# Nanobody design against pantothenate kinase

The target is pantothenate kinase, the enzyme that begins coenzyme A synthesis.

Target sequence: MGPGRLKLTPQQALSRLVPHILEMESLAHKRIAIGLAGGPGTGKSTLAAELVTMLNATHPGSAALVPMDGFHMRHAKLEAMGQTDYKGAPHTFEGADFVTFLHHLKTATGVVSGPGYSRKIEDVVEDAFAVQPEVRVLVVEGNYLLLSEGPFAGVRPLLDYAVFIDVPRELVRQRLMKRHGEEGLFTPERNAAHIERNDLPNYDLVSASQDRADVVIELAVER

Starting nanobody: QVQLVESGGGLVQAGDSLRVSCAGSGFTFSDFLLGWFRQAPGKEREFVASIYWETQPYYADSVRGRFTISRDNAESMMYLQMNSLKPEDTAVYYCAAFDLSASSSSNFEDYVYWGQGTQVTVSS

Structure prediction before any mutation:
């Protein structure tokens, strides 16, 4: 049996997720991890940030965002592998390091710092965020949280609740084209090629993993 | 001891097909990104194709639509089916394996293993 599927706006999704997570927090005796998975361009990063904000409005200091994005392989490593053109694909991340980091976070008693990714310099930034010891809820956001093979396969067992964010493929393509155009790093032709060559195949791989979620949210456009 | 051995290279005519193979030993095949690189005389080694798991291939633009990469993790084999070969495909083809389970703190050489190469020659 696959997970339940809900068609919700972002606000409707938050309205359902916040009470559910608060209930899980109240029953838990240890730090919990909530996964928000979905392909590139689905809006999962924004939803995750808003979720953290709303949880902290209820219980100040209780939730932290844990993005997978900081676990990209560094550009120099990708150059050595000949893989710079495929940045963003699952094999261009330090997936084993991410699993180790998440495992550490779930048991840590002190401050834990983690890396981020800068699109401006197109590389990893050390110590981009910190998780304080009083945090009880980790909101883990990333594309590959639900993959069943490879280095990321260890993530799903560490998640206490997993949400897959589903957005139609063509809408994702349009969002990615707009986002890359606004970043202004490459020509429209080069952005389109990257999207077709990398982003959309990665979207398809990620979508195939949605059956490993506890719930699938088809994210509708807000009016 | 990680080892990669290519085979199946040879001399073919333009328009022909050829399949090269890579046999791996000494590691858990599924923990690695596997790929093919090629080097023509006087040129830098260039990426041809890679495959993540058995189902997620990536191709250089110059070979997309003509070449098909596959892997068989149970048999520790990777393949490159090369169709519609052109003289510019002439090169030594190298099998490569990239250890995706290694810690990022390891030296680069600890992630990457290369075969010795197999020659593919396409005559016009």
């Amino acid at each position: 049996m696959g997970p339940g599927r809900l068609k919700l706006t972002p606000q409707q999704a938050l309205s359902r997720l916040v009470p559910h997570i608060l209930e899980m927090e109240s029953l838990a005796h240890k730090r919990i991890a909530i996964g928000l998975a979905g392909g590139p361009g689905t809006g999962k990063s924004t939803l995750a940030a808003e979720l953290v904000t709303m949880l902290n409005a209820t219980h100040p200091g209780s939730a932290a965002l844990v993005p997978m994005d900081g676990f990209h392989m560094r550009h120099a490593k990708l150059e050595a592998m000949g893989q710079t053109d495929y940045k963003g694909a699952p094999h261009t991340f330090e997936g084993a390091d991410f699993v180790t980091f998440l495992h550490h976070l779930k048991t840590a008693t002190g401050v834990v710092s983690g890396p981020g990714y800068s699109r401006k310099i197109e590389d990893v930034v050390e110590d981009a965020f910190a998780v304080q010891p009083e945090v009880r809820v980790l909101v883990v956001e990333g594309n590959y949280l639900l993959l069943s093979e490879g280095p990321f396969a260890g993530v799903r067992p560490l998640l206490d609740y997993a949400v897959f964010i589903d957005v139609p493929r063509e809408l994702v393509r349009q969002r990615l084209m707009k986002r890359h155009g606004e970043e202004g790093l490459f020509t429209p032709e080069r952005n389109a090629a990257h999207i077709e060559r990398n982003d959309l195949p990665n979207y398809d791989l990620v979508s195939a993993s949605q059956d490993r979620a506890d719930v699938v949210i088809e994210l509708a456009v807000e009016r | 001891q990680v080892q990669l051995v290519e085979s199946g290279g040879g001399l073919v005519q333009a328009g022909d097909s050829l399949r090269v193979s890579c046999a791996g030993s000494g590691f858990t095949f599924s923990d690695f990104l596997l790929g093919w690189f090629r080097q023509a005389p006087g040129k830098e080694r260039e990426f041809v194709a890679s495959i993540y798991w058995e189902t997620q291939p990536y191709y250089a633009d110059s070979v997309r639509g003509r070449f098909t990469i596959s892997r068989d993790n149970a048999e520790s084999m990777m393949y490159l089916q090369m169709n519609s070969l052109k003289p510019e495909d002439t090169a030594v083809y190298y099998c490569a394996a990239f250890d995706l389970s290694a810690s990022s703190s390891s030296n680069f050489e600890d992630y990457v293993y290369w075969g010795q190469g197999t020659q593919v020659t396409v005559s016009s």

The site combines a target loop carrying Q83, Y86, P90 and H91 with helical patches around M81, D97, P151 and L205. Numbering runs sequentially along each chain rather than by an antibody scheme, and every swap is in the nanobody. All structures and outcomes are computer predictions based on modelled interfaces, not measurements. Each trial is compared with the current lead, initially the starting nanobody.

## Trial 1: L100F

L100F is predicted to diminish binding. In CDR3, L100 rests against the target's H91 and P151, whereas the phenylalanine variant cannot be placed reliably. A rigid ring may be a poor shape for that space.

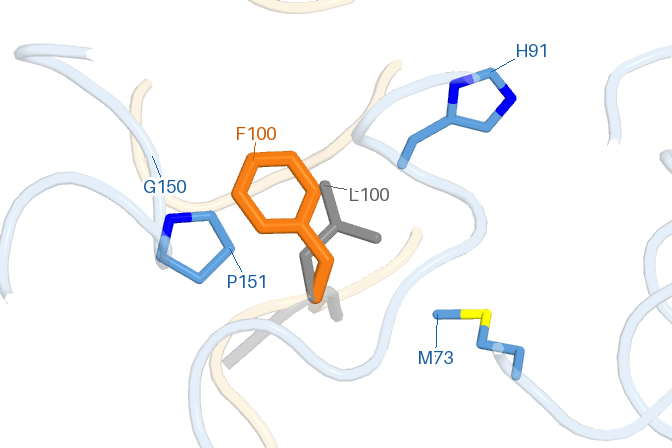
L100F near target H91 and P151, with the old side chain gray, the new one orange and target residues blue. Each close-up shows one of several predicted models, with close polar atoms joined by dashes; the text follows the consensus of the predictions, so the two can differ.

## Trial 2: Y52F+Y59F

Y52F+Y59F is predicted to diminish binding sharply. In CDR2, Y52 lies against target P90, H91 and L205, while Y59 hydrogen-bonds through its backbone to target Y86. Each swap removes only a hydroxyl, yet no dependable complex emerges. The original contacts do not explain why.

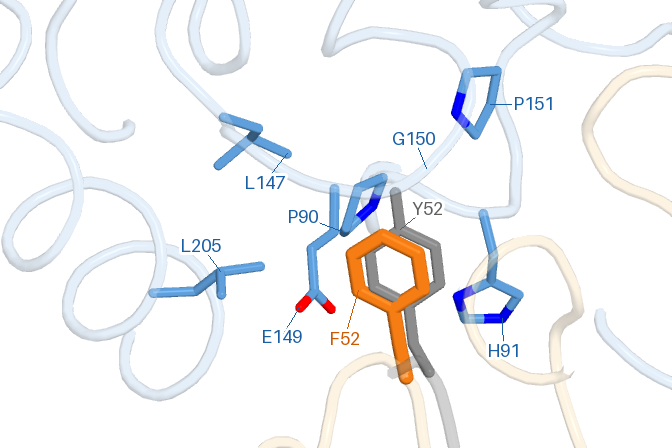
Y52F beside target P90, H91 and L205.

## Trial 3: D31N+Q56M

With D31N+Q56M, the model predicts a boost in binding, and this becomes the current lead. CDR1 position 31 has no lasting target contact before or after. In CDR2, Q56 leans on target L205, whereas M56 only grazes target N202. Methionine may suit the partly nonpolar surroundings, but the contacts show no clear gain and neither swap is isolated.

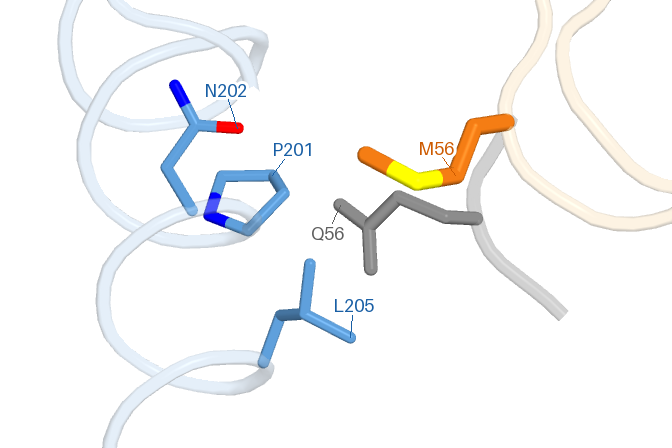
Q56M near target P201, N202 and L205.

## Trial 4: Y52L+L100T+F108Y

A large predicted drop in binding follows Y52L+L100T+F108Y. In the current lead, Y52 meets target P90 and H91, L100 meets target H91 and P151, and CDR3's F108 covers target K77, A80 and M81. The variant has no trustworthy placement. Losing a ring and adding polar groups at nonpolar contacts could each contribute.

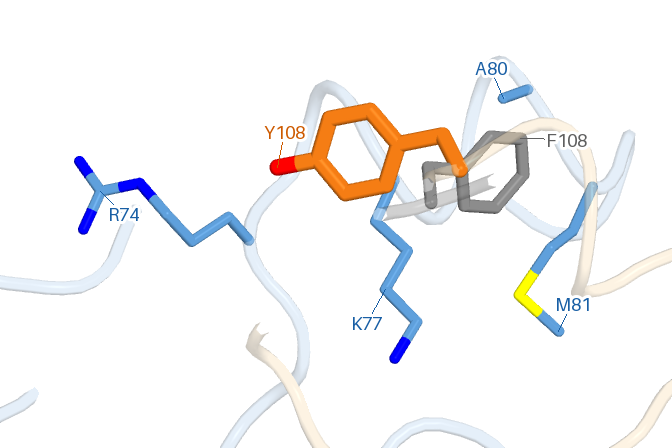
F108Y beside target K77, A80 and M81.

## Trial 5: L100P+S101K

L100P+S101K is also expected to diminish binding greatly. It replaces the leucine against target H91 and P151, along with a CDR3 serine that brushes target A96, and the binding mode becomes uncertain. Proline may distort the loop, or lysine may be too long for its surroundings.

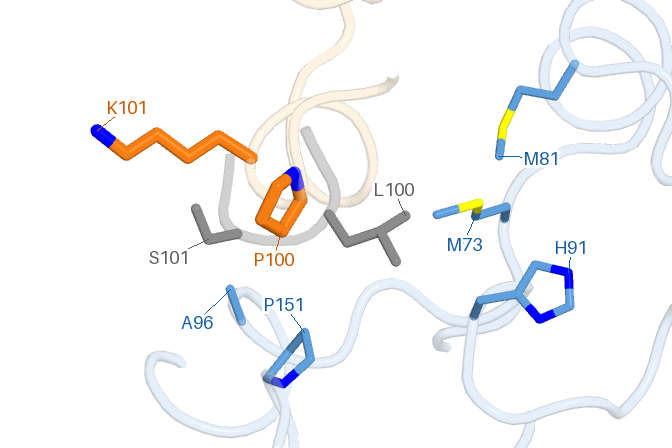
L100P+S101K overlaid on the earlier design's pose, near target H91, A96 and P151.

## Trial 6: W53L

W53L is predicted to boost binding and joins the current lead. In CDR2, W53 touches target E149 and L205, while leucine keeps only E149. The gain comes without a new contact, so the smaller side chain may simply settle more easily here.

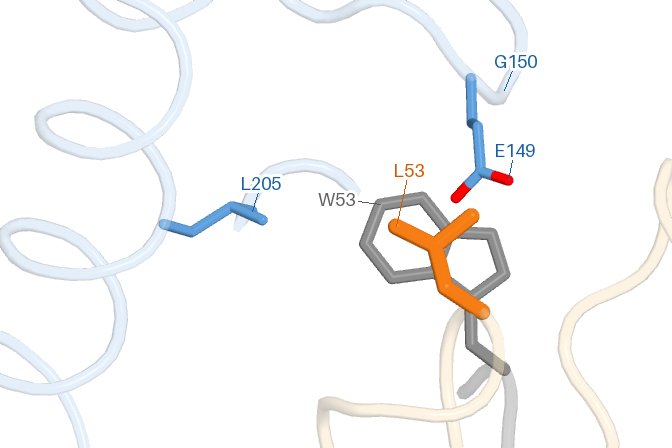
W53L beside target E149, G150 and L205.

## Trial 7: S104M

Predicted binding diminishes with S104M. CDR3's S104 sits against target E94 and hydrogen-bonds to target D97 through both backbone and side chain. Methionine keeps the backbone bond and reaches target F71, but cannot replace the hydroxyl's bond. Extra nonpolar bulk seems a poor trade beside these acidic residues.

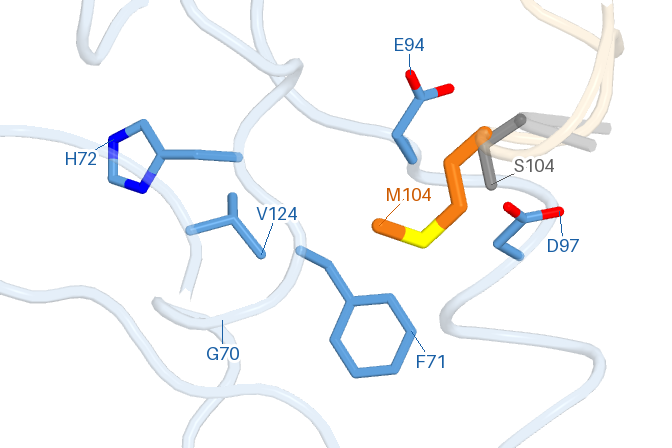
S104M among target F71, E94 and D97.

## Trial 8: Y59G+S104R

Y59G+S104R is predicted to diminish binding. G59 preserves the backbone bond to target Y86. R104 gains hydrogen bonds to the backbone of target G70 and H72, but loses serine's side-chain bond to target D97 and forms no salt bridge. That exchange may be costly, as may glycine's added flexibility in CDR2.

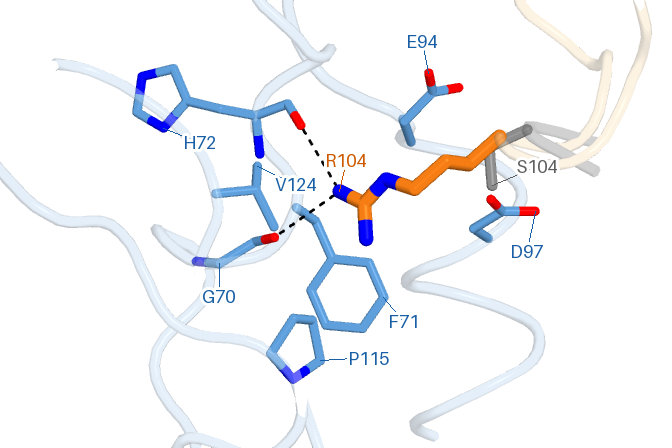
S104R near target G70, H72, E94 and D97.

## Trial 9: L33I+Y58V+S103D

For L33I+Y58V+S103D, the prediction is severely diminished binding. In the current lead, CDR1's L33 touches target Q83 and H91, CDR2's Y58 lies against target Y86 and H91, and CDR3's S103 hydrogen-bonds to target D97. The model finds no convincing arrangement for the variant. Plausible costs include losing the ring at 58 and placing an aspartate beside the target's own.

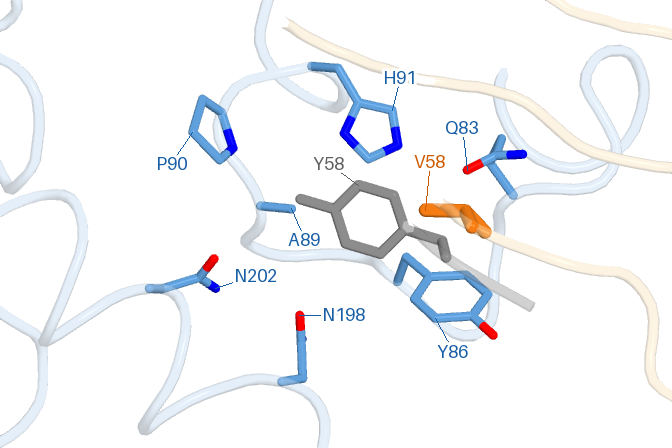
Y58V near target Y86, A89 and H91.

## Trial 10: Y58F

Y58F alone diminishes predicted binding. The ring still meets target Y86 and H91, but elsewhere M56 leaves target P201 and S103 loses its bond to target D97. The hydroxyl, which bonds to target N202 in the starting design, may help set the nanobody's angle.

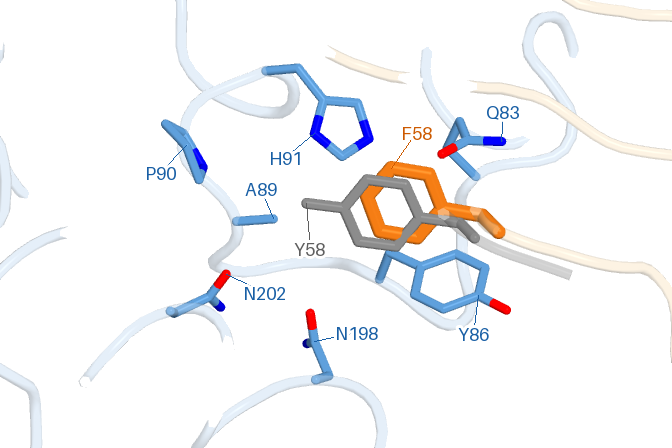
Y58F near target Y86, H91 and N202.

## Trial 11: F98N+L100I

F98N+L100I is predicted to diminish binding substantially. CDR3's F98 normally covers target M81, with L100 against target H91 and P151, but the variant's position is unresolved. Asparagine is a poor partner for methionine, and isoleucine branches closer to the backbone than leucine. Either could spoil the fit.

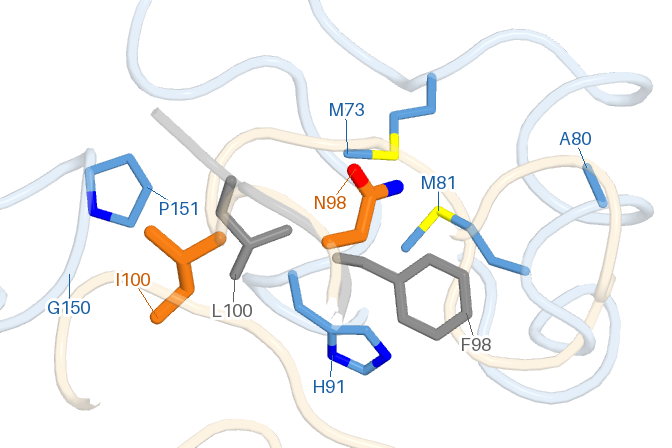
F98N+L100I overlaid on the earlier design's pose, near target M81, H91 and P151.

## Trial 12: S50N+Y52F

Binding is expected to fall steeply with S50N+Y52F. In CDR2, N50 retains serine's hydrogen bond to target Q83, and F52 keeps target P90 and H91 while adding P151. F98 gains target M73, but L33 loses target Q83 and F108 loses target M81. The swapped residues keep their partners, so the cost may lie in this wider rearrangement.

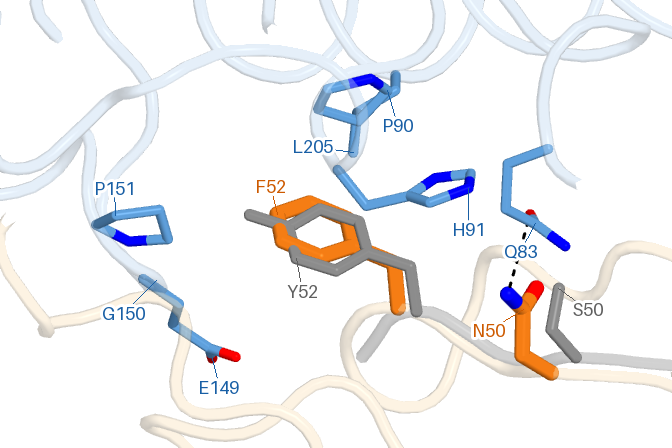
S50N+Y52F near target Q83, P90, H91 and P151.

## Trial 13: S50N

By itself, S50N is predicted to diminish binding sharply. The bond to target Q83 survives, but the nanobody shifts, separating L33 from target Q83 and F108 from target K77 and A80. The larger amide probably needs more room than the site offers. This swap could account for the previous result, leaving the effect of Y52F unsettled.

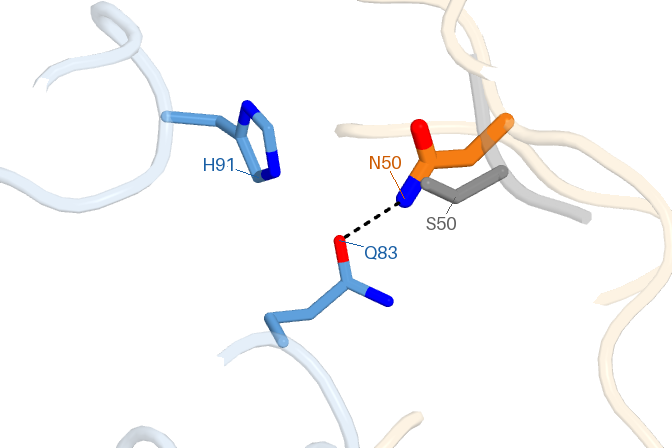
S50N beside target Q83 and H91.

## Trial 14: S104A+F108I+Y111Q

S104A+F108I+Y111Q leaves predicted binding essentially unchanged, and the current lead stands. A104 keeps the backbone bond to target D97 but loses the side-chain bond. I108 holds target K77 and A80 without reaching M81. CDR3's Q111 hydrogen-bonds to target K77, where the tyrosine has no stable contact. Gains and losses may cancel, or a small residue may be enough at 104.

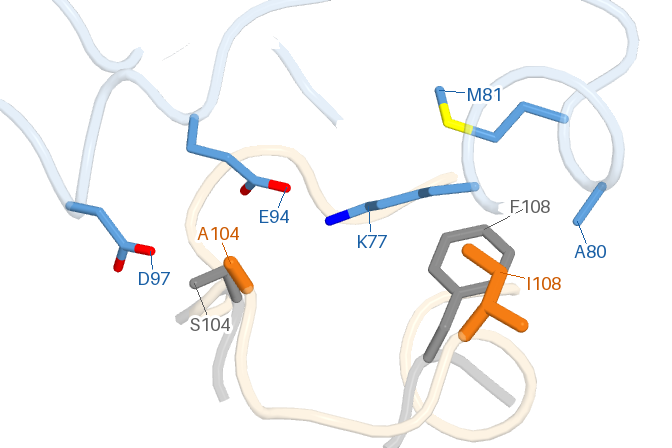
S104A+F108I near target K77, A80, M81, E94 and D97.

## Trial 15: F108I+V112S

F108I+V112S is predicted to boost binding, and both swaps carry forward. I108 only skims target A80, where phenylalanine spans K77, A80 and M81. CDR3 position 112 stays clear of the target. Y111 now reaches target M81, while S103 loses its bond to target D97. CDR3 may settle more favorably, though the contacts offer no clear explanation.

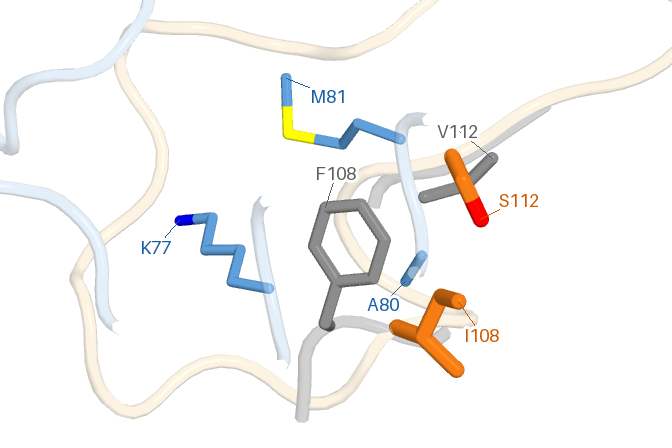
F108I beside target K77, A80 and M81.

## Trial 16: P57T+N107P+Y111R

A predicted boost in binding makes P57T+N107P+Y111R the current lead. Positions 57 in CDR2 and 107 in CDR3 make no sustained target contact, and R111 gives up tyrosine's contacts with target K77 and M81. Elsewhere, L33 gains target M81, L53 reaches target L205, and S103 regains its bond to target D97. The benefit looks indirect, perhaps because removing one proline and adding another adjusts the loops.

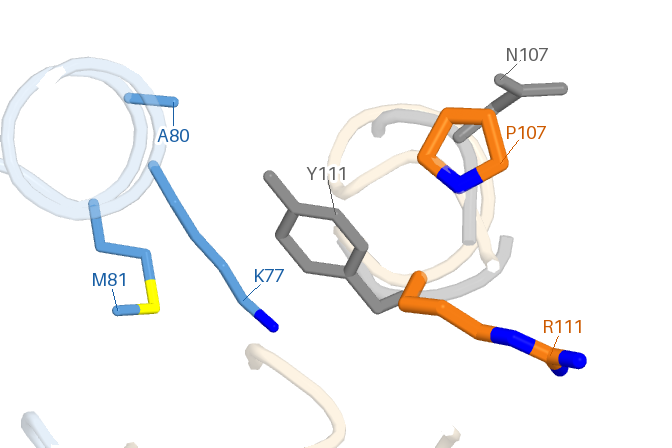
N107P+Y111R near target K77, A80 and M81.

## The resulting design

The best design overall carries D31N+W53L+Q56M+P57T+N107P+F108I+Y111R+V112S. It is predicted to bind far better than the start, with a confidently modelled interface.

Final nanobody: QVQLVESGGGLVQAGDSLRVSCAGSGFTFSNFLLGWFRQAPGKEREFVASIYLETMTYYADSVRGRFTISRDNAESMMYLQMNSLKPEDTAVYYCAAFDLSASSSSPIEDRSYWGQGTQVTVSS

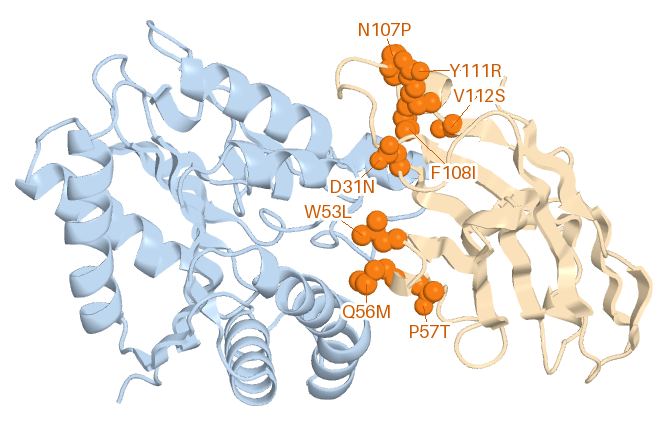
The final complex, with the target pale blue, the nanobody pale orange and side chains that differ from the start as orange spheres.

## What this target wants

The predictions favor preserving the cluster around target H91: nanobody L33, Y52, Y58 and L100. Single swaps support tyrosine over phenylalanine at 58 and leucine over phenylalanine at 100. The case for L33 and Y52 rests on their contacts and on combined swaps.

The modelled polar contacts favor small side chains, with nanobody S50 facing target Q83, and S103 and S104 facing target D97. The nanobody's Y59 backbone bond to target Y86 and its D61 salt bridge to target R197 also persist, although D61 is untested.

Nonpolar side chains cover the flanks: nanobody F37, F98 and I108 around target M81, F47 against target Y86, and L53 and M56 against target L205. Leucine is favored over tryptophan at 53, and the predicted gains mostly involve these flanks and loop positions without direct contacts.

The predictions argue against a larger side chain at 50, long ones at 104, or replacing L100. Extra contacts alone are a poor guide, since a swap can keep or add partners while unsettling the rest of the interface.